# Nanobody mutations against an Arcicella heme/steroid binding protein

The target was a heme/steroid binding protein from Arcicella, possibly a single domain of it.

Target sequence: MLKKYSKSQLSLRNGQDRDEIWVAYKGHIYDVTHSRLWRNGKHYEHWAGQDLTDELKDAPHTDKVFEKFVVVGELV

Starting nanobody (both chains numbered sequentially): QVQLQESGGGLVQAGGSLRLSCTVSGRDIYDIVVGWFRQAAGKGREFVAAMTAELGLAYHTDSVKGRFTISKDSAKNTMYLQMNSLKPEDTAVYYCAHSLDEFYVEKESVYKNWGQGTQVTVSS

Structure prediction before any mutation:
Amino acid sequence: MLKKYSKSQLSLRNGQDRDEIWVAYKGHIYDVTHSRLWRNGKHYEHWAGQDLTDELKDAPHTDKVFEKFVVVGELV
Amino acid sequence: QVQLQESGGGLVQAGGSLRLSCTVSGRDIYDIVVGWFRQAAGKGREFVAAMTAELGLAYHTDSVKGRFTISKDSAKNTMYLQMNSLKPEDTAVYYCAHSLDEFYVEKESVYKNWGQGTQVTVSS
Repeated sequence: MLKKYSKSQLSLRNGQDRDEIWVAYKGHIYDVTHSRLWRNGKHYEHWAGQDLTDELKDAPHTDKVFEKFVVVGELV
Repeated sequence: QVQLQESGGGLVQAGGSLRLSCTVSGRDIYDIVVGWFRQAAGKGREFVAAMTAELGLAYHTDSVKGRFTISKDSAKNTMYLQMNSLKPEDTAVYYCAHSLDEFYVEKESVYKNWGQGTQVTVSS
């Protein structure tokens, strides 16, 4: 039922190429557009428009962080 | 420049309570992760608790769960660590620190600015 997006489509949602700010984690794409922490397309050293699965693999609470955001689709 | 100052440490008997404060300047506390670490004599610095920025999620290390509570007061730009049911093994210098990383909240290396520390001593 969820829409599917390619890595190229995801990469445009970085707050610069398009106004949306999206991140992917474990196959799901999360809308972080209205988060103050992501407002410039970057959170700390983590970039929007990207699949963050590998760089967040050792973060113990990542699932809880992403539960607070709406899933807009799946990354294919 | 973000600066952090701890207060509220002291000597307390086992089973007692203390509330530590961490006052932040240079940034709105609502926009940063603030964490508490502690260092017992002769040991490395260990994670105690943190509260995330926008989402306000609280994390506690297992040994303090149910005894310590972390909270923020945005009006005073201050983070609190309420420490109840204190044990002698809680004796340490307690540091507050700030991070911008919402994900790696337990990892010391992501914390950028640190307070000077406040001593907590729990006697038997």

All structures and outcomes here were computationally predicted, and none was tested experimentally.

## 1. D101E and Y104L

The CDR3 mutations D101E and Y104L were predicted to impair binding, and the mutant could not be placed reliably. D101 had hydrogen-bonded to target H46 beside Y44, while Y104 had hydrogen-bonded to the target backbone at E55, D58 and A59. Glutamate lengthens the acidic side chain and leucine lacks a hydroxyl, so either could have disturbed these bonds.

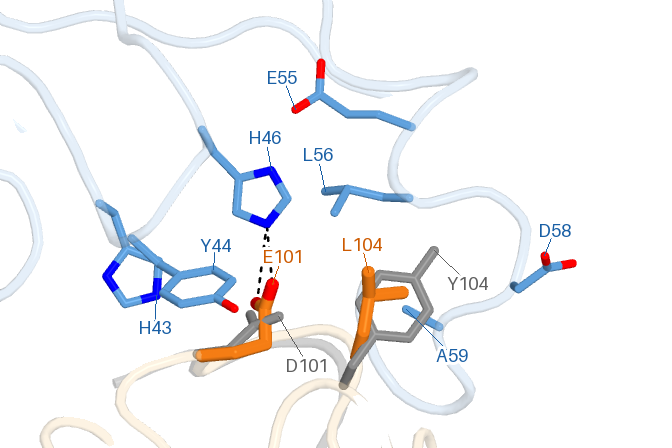
Y104L and D101E near target Y44, H46, E55, D58 and A59, with old side chains gray, new ones orange and target residues blue. Each close-up shows one of several predicted models, with close polar atoms joined by dashes; a bond that most other predictions lack is treated as absent in the text.

## 2. Y30N and E106S

With Y30N in CDR1 and E106S in CDR3, the modelled interface deteriorated. Y30 had rested against target R36, and E106 had hydrogen-bonded to target H61. Both replacements were smaller, but with no dependable pose their effects could not be separated.

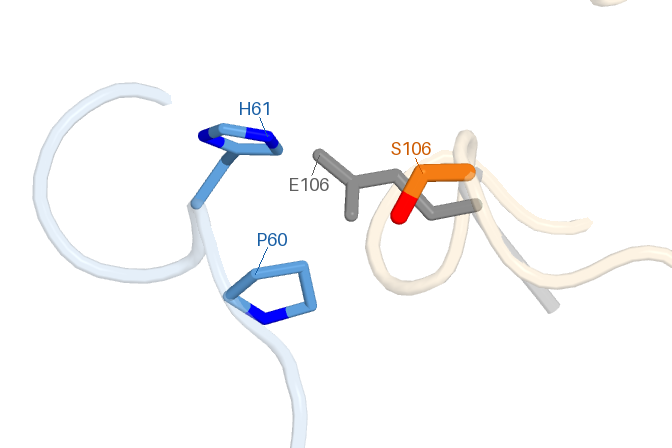
E106S beside target P60 and H61.

## 3. Y30F

Y30F left predicted binding essentially unchanged. Without the hydroxyl, the ring only grazed target R36, and binder A53 and L55 lost contact with target L37 and F69, respectively. These contacts appeared dispensable, and the starting nanobody remained the best design so far.

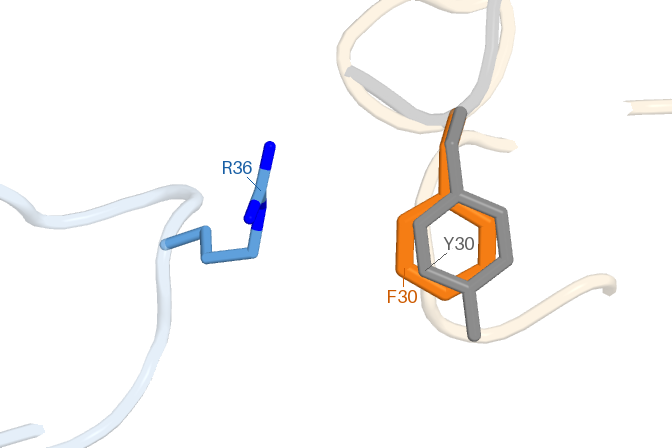
Y30F beside target R36.

## 4. Y104V

Y104V alone sharply reduced predicted binding and left the pose uncertain. The tyrosine had lain along target L56, D58 and A59 while hydrogen-bonding to that segment's backbone. Short, nonpolar valine probably could not replace either the ring's surface or its hydroxyl.

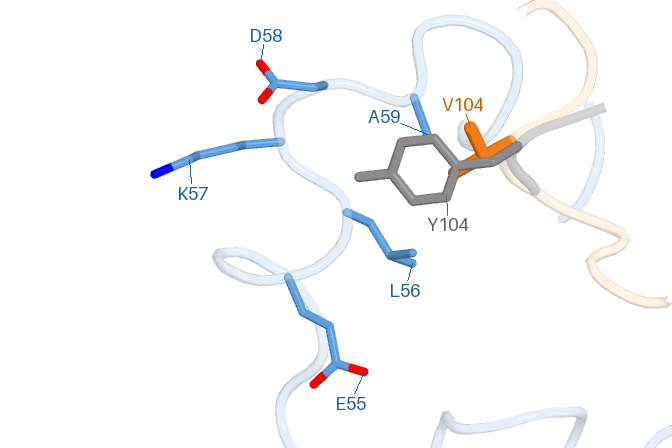
Y104V against target residues E55 to A59.

## 5. E54W and Y59N

The CDR2 pair E54W and Y59N was predicted to impair binding severely, and no convincing complex emerged. E54 had hydrogen-bonded to target S35 and the R36 backbone, and Y59 had leaned on target H61 and K64. Tryptophan may have crowded a polar site, while asparagine offered less surface than tyrosine.

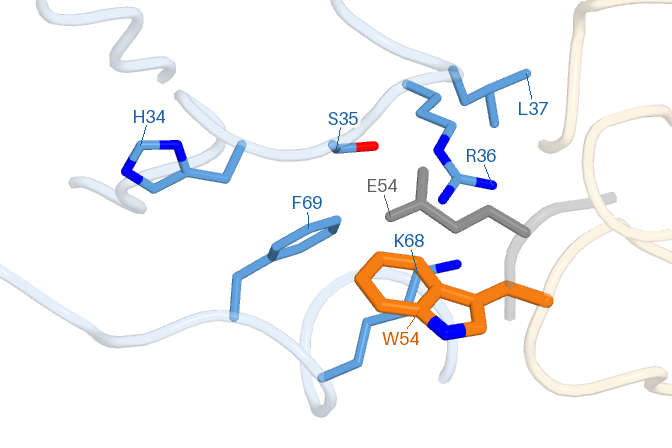
E54W near target S35, R36 and L37.

## 6. F103L and V105I

When F103L and V105I were combined in CDR3, the modelled interface deteriorated greatly and the placement became unreliable. F103 had occupied a largely hydrophobic pocket formed by target W38, H43, H46, L56, T62, V65 and F66, whereas V105 had only brushed H61. Loss of the ring was the likelier cause, though it was not isolated.

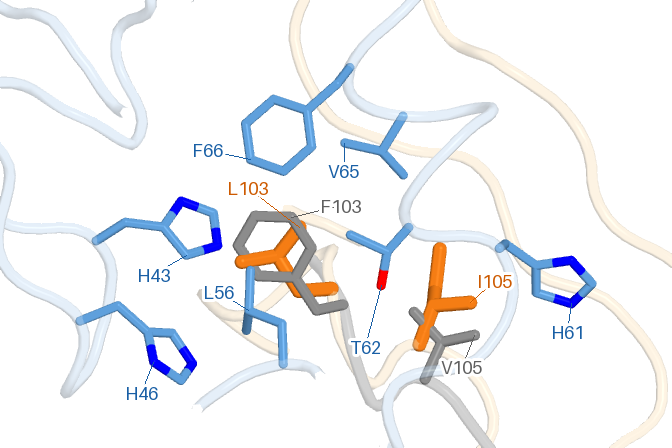
F103L and V105I near target H43, H46, L56, H61 and F66.

## 7. L55I

Predicted binding was reduced by L55I in CDR2, which gave no trustworthy pose. The leucine had nestled against target V65, K68 and F69. Isoleucine is equally large but branches nearer the backbone, suggesting that shape mattered beyond hydrophobicity.

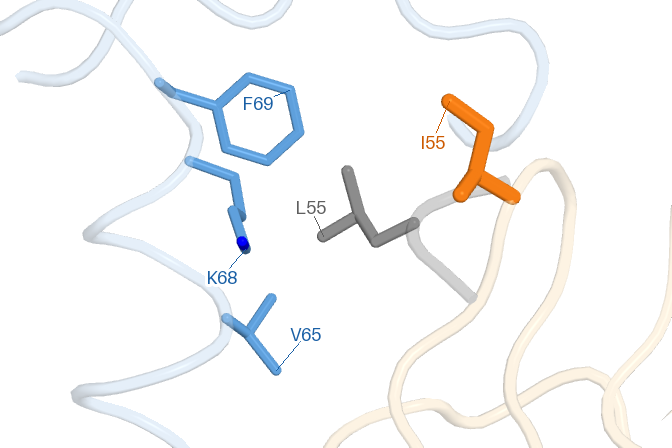
L55I, overlaid on the earlier pose, near target V65, K68 and F69.

## 8. Y59Q and F103M

Together, Y59Q and F103M were predicted to impair binding, with the nanobody's position unresolved. They removed one ring from target H61 and K64 and another from the pocket around target W38 and F66. Flexible chains may have matched these surfaces less well, but neither mutation could be blamed individually.

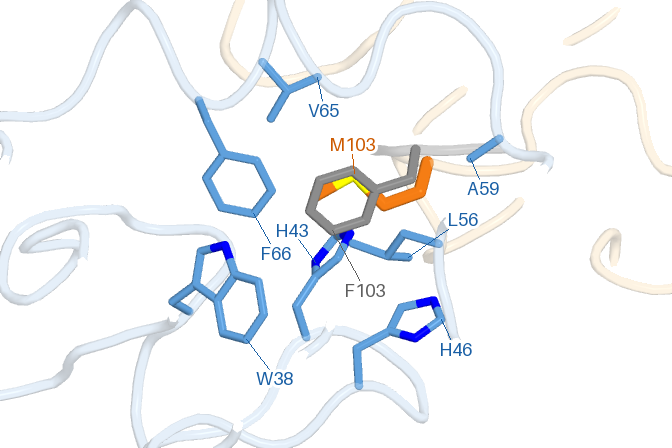
F103M among target W38, H43, H46, L56 and F66.

## 9. E54M

E54M by itself made the modelled interface deteriorate sharply, leaving no reliable pose. Methionine has a similar reach to glutamate but no carboxylate, which pointed to the hydrogen bonds with target S35 and the R36 backbone as the important loss.

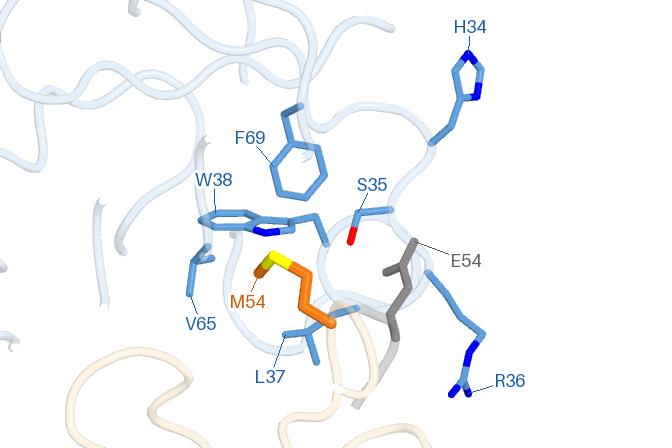
E54M near target S35, R36 and L37.

## 10. E54V and K112R

Combining E54V with K112R in CDR3 greatly reduced predicted binding, and the complex was poorly defined. Arginine kept the charge of K112, which had touched target Y44. Valine, like methionine, could not supply the side-chain hydrogen bonds to the target's S35 loop, making it the likelier cause.

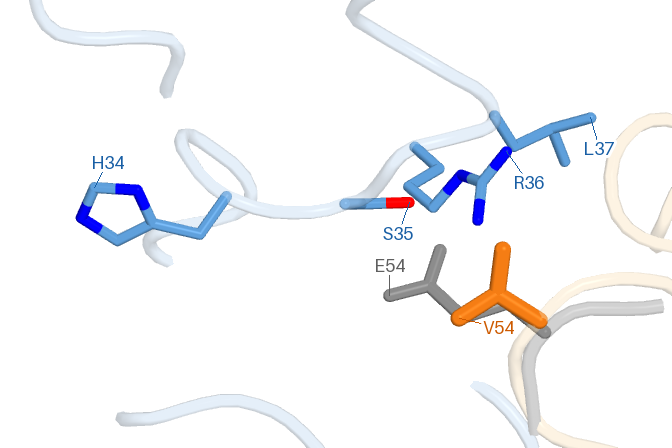
E54V beside target residues H34 to L37.

## 11. D101Y and V110I

The modelled interface deteriorated with the CDR3 mutations D101Y and V110I, and no pose was well supported. D101 had hydrogen-bonded to target H46 and touched Y44, which V110 had only skimmed. The larger side chains may have fitted poorly there, although their separate effects were unknown.

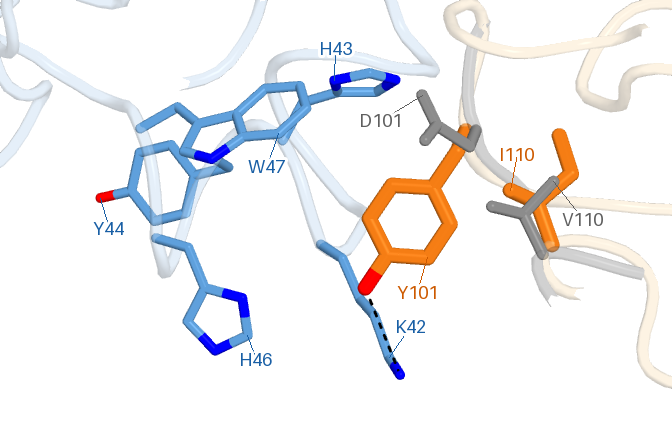
D101Y and V110I near target H43, Y44 and H46.

## 12. E54L and Y104K

E54L with Y104K was predicted to impair binding heavily and gave no credible placement. Leucine removed the carboxylate facing target S35 and R36, and lysine replaced the ring lying along target L56, D58 and A59. Earlier single mutants suggested that either loss might have sufficed.

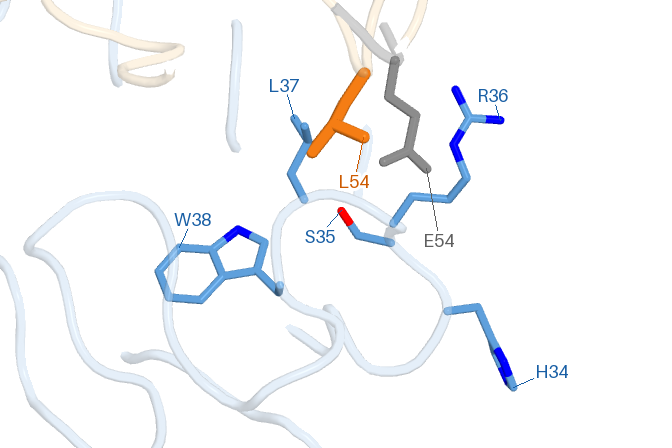
E54L, overlaid on the earlier pose, near target residues H34 to W38.

## 13. F103Q

With F103Q alone, predicted binding was greatly reduced and the pose became uncertain. A polar amide was probably a poor substitute for the ring among target W38, L56, V65 and F66. All three mutants lacking F103 had now lost ground, consistent with an aromatic anchor.

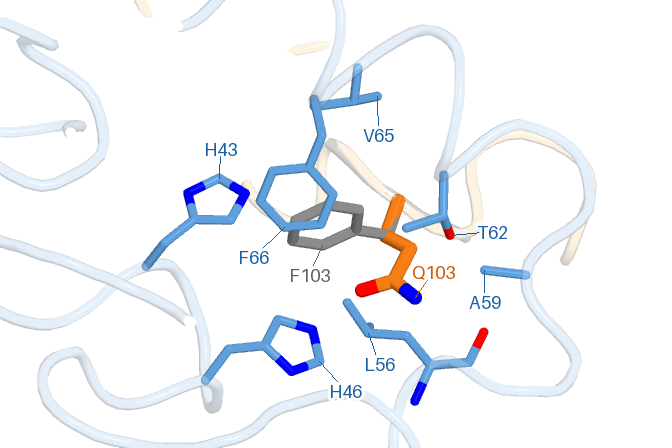
F103Q, overlaid on the earlier pose, among target H43, L56, V65 and F66.

## 14. K112F

K112F made no appreciable difference to the modelled interface and was not kept. Lysine had lain against target Y44, whereas phenylalanine made only glancing contact. The position seemed peripheral, with little need for its charge.

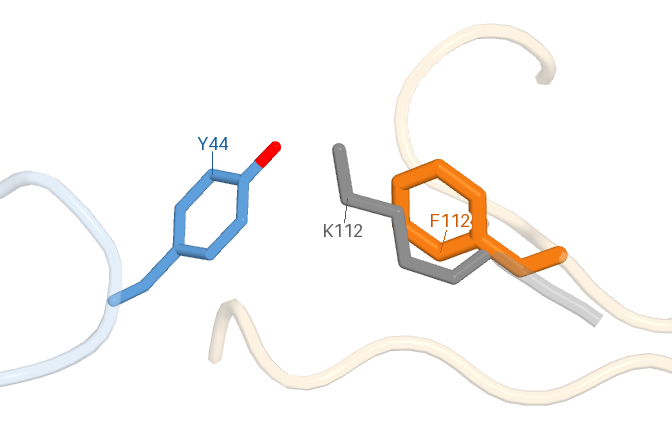
K112F beside target Y44.

## 15. Y30W and L100I

Y30W and the CDR3 mutation L100I together reduced predicted binding, leaving the arrangement in doubt. Y30 had contacted target R36, while L100 had touched target Y44 and hydrogen-bonded to H43 through its own backbone. Either the bulkier ring or the altered branching could have been responsible.

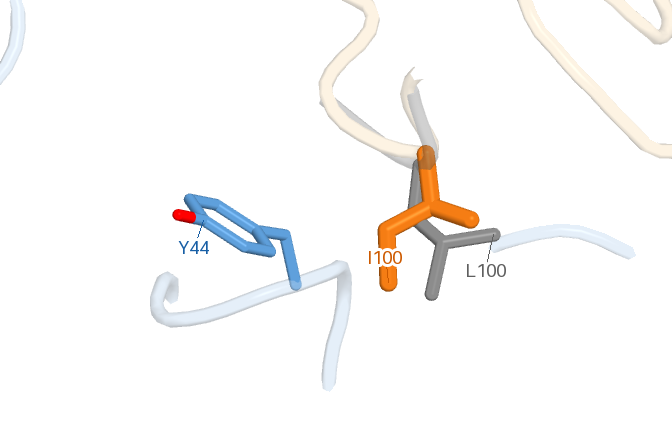
L100I beside target Y44.

## 16. Y30N

Predicted binding was about the same with Y30N alone, so the starting nanobody was retained. Asparagine scarcely reached target R36, and binder A53 lost contact with target L37. This tolerance suggested that the decline in mutant 2 came from E106S, alone or in combination.

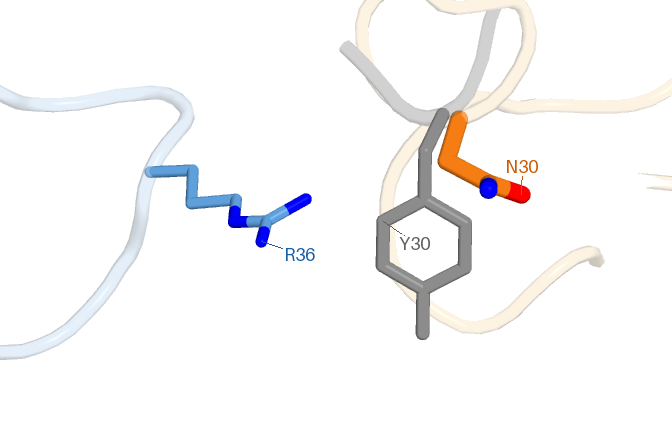
Y30N beside target R36.

## 17. E106D

E106D was predicted to improve binding and became the best design so far. The shorter acid gave up the hydrogen bond to target H61 and settled against P60. Binder Y59 also gained contact with P60, and V110 with target Y44, while L55 lost target F69 and L57 lost target K68. Shortening the side chain while keeping its charge may have allowed a closer fit.

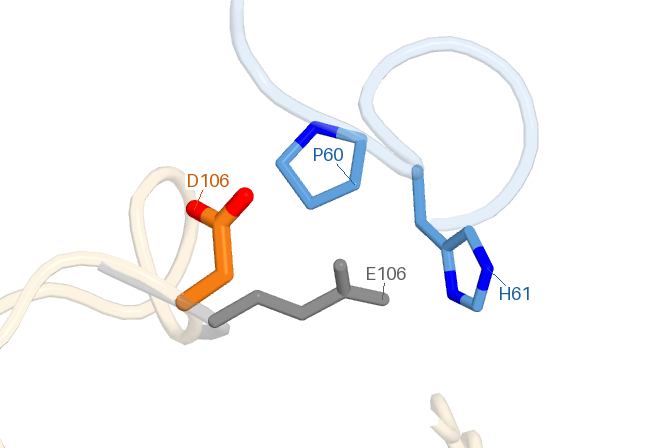
E106D beside target P60 and H61.

## 18. E102M

Adding the CDR3 mutation E102M to the E106D design improved the modelled interface greatly, and it was carried forward. Methionine kept glutamate's contacts with target L37, H43 and V65 and its backbone hydrogen bond to H43, and added one to H61. Binder D28 also gained a salt bridge with target R36, against which Y30 and E54 now rested. An uncharged chain probably suited the nonpolar L37 and V65 better than a carboxylate, which is costly to bury.

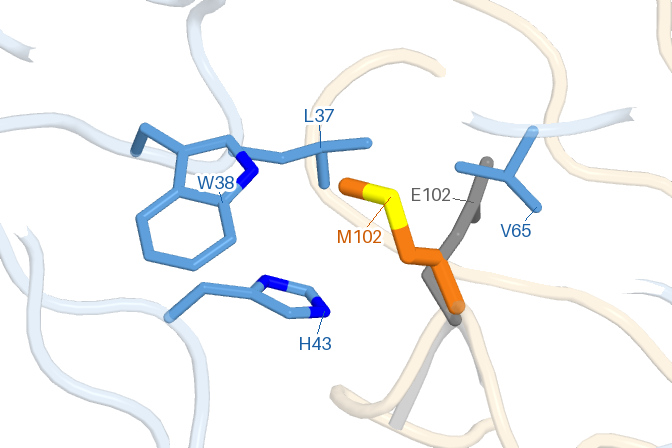
E102M among target L37, W38, H43 and V65.

## 19. L57V and A58T

Predicted binding improved when L57V and A58T were added in CDR2, and both were kept. Valine retained leucine's contacts with target K64, V65 and K68 but no longer reached H61. Threonine lightly touched H61, where alanine had made no consistent contact. These small shifts did not explain the gain or show which mutation produced it.

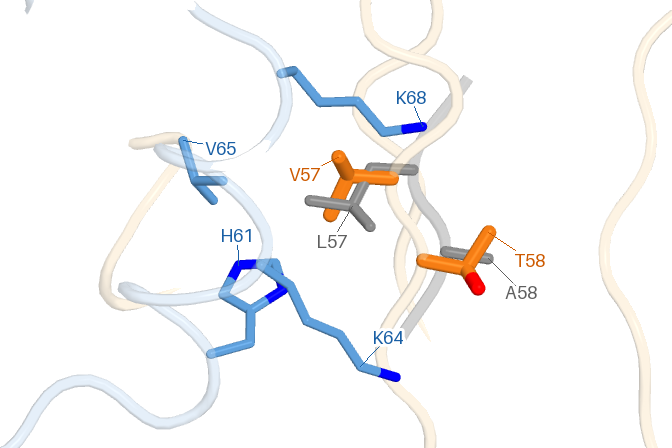
L57V and A58T near target H61, K64, V65 and K68.

## Final design and target preferences

The best design overall carried L57V, A58T, E102M and E106D. Its interface was modelled with confidence, and its predicted binding was much improved over the start.

Final sequence: QVQLQESGGGLVQAGGSLRLSCTVSGRDIYDIVVGWFRQAAGKGREFVAAMTAELGVTYHTDSVKGRFTISKDSAKNTMYLQMNSLKPEDTAVYYCAHSLDMFYVDKESVYKNWGQGTQVTVSS

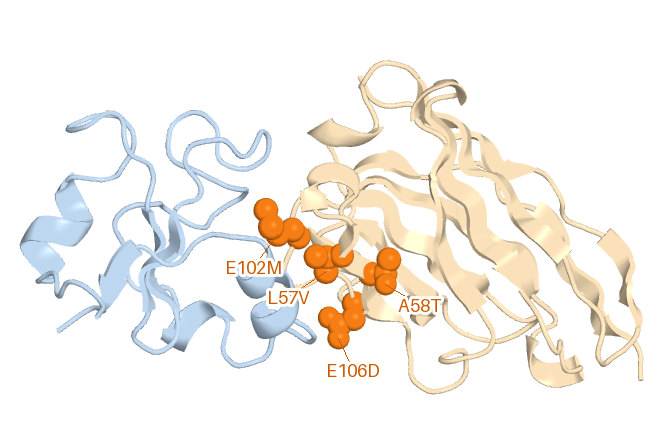
The final complex, with the target pale blue, the nanobody pale orange and the mutated side chains as orange spheres.

The predictions favored a hydrophobic CDR3 core, with binder F103 in the pocket lined by target W38, L56, V65 and F66, and M102 against target L37 and V65. Around it, they favored hydrogen bonds from binder Y104 to the target backbone at E55 and D58, and from binder E54 to target S35 and the adjoining backbone. Binder D101 also bonded to target H46, although it was never changed alone.

At the edges, the models preferred leucine to isoleucine at binder position 55, a short acid at 106 beside target P60, and V57 paired with T58 near target H61 to K68. Acidic binder D28 and D31 complemented target R36, with D31 also reaching R39. Binder positions 30 and 112 tolerated the single mutations tried, without benefit.

The predictions argued against nonpolar residues at binder position 54, a charged glutamate at 102, and removing the aromatic rings at 103 or 104.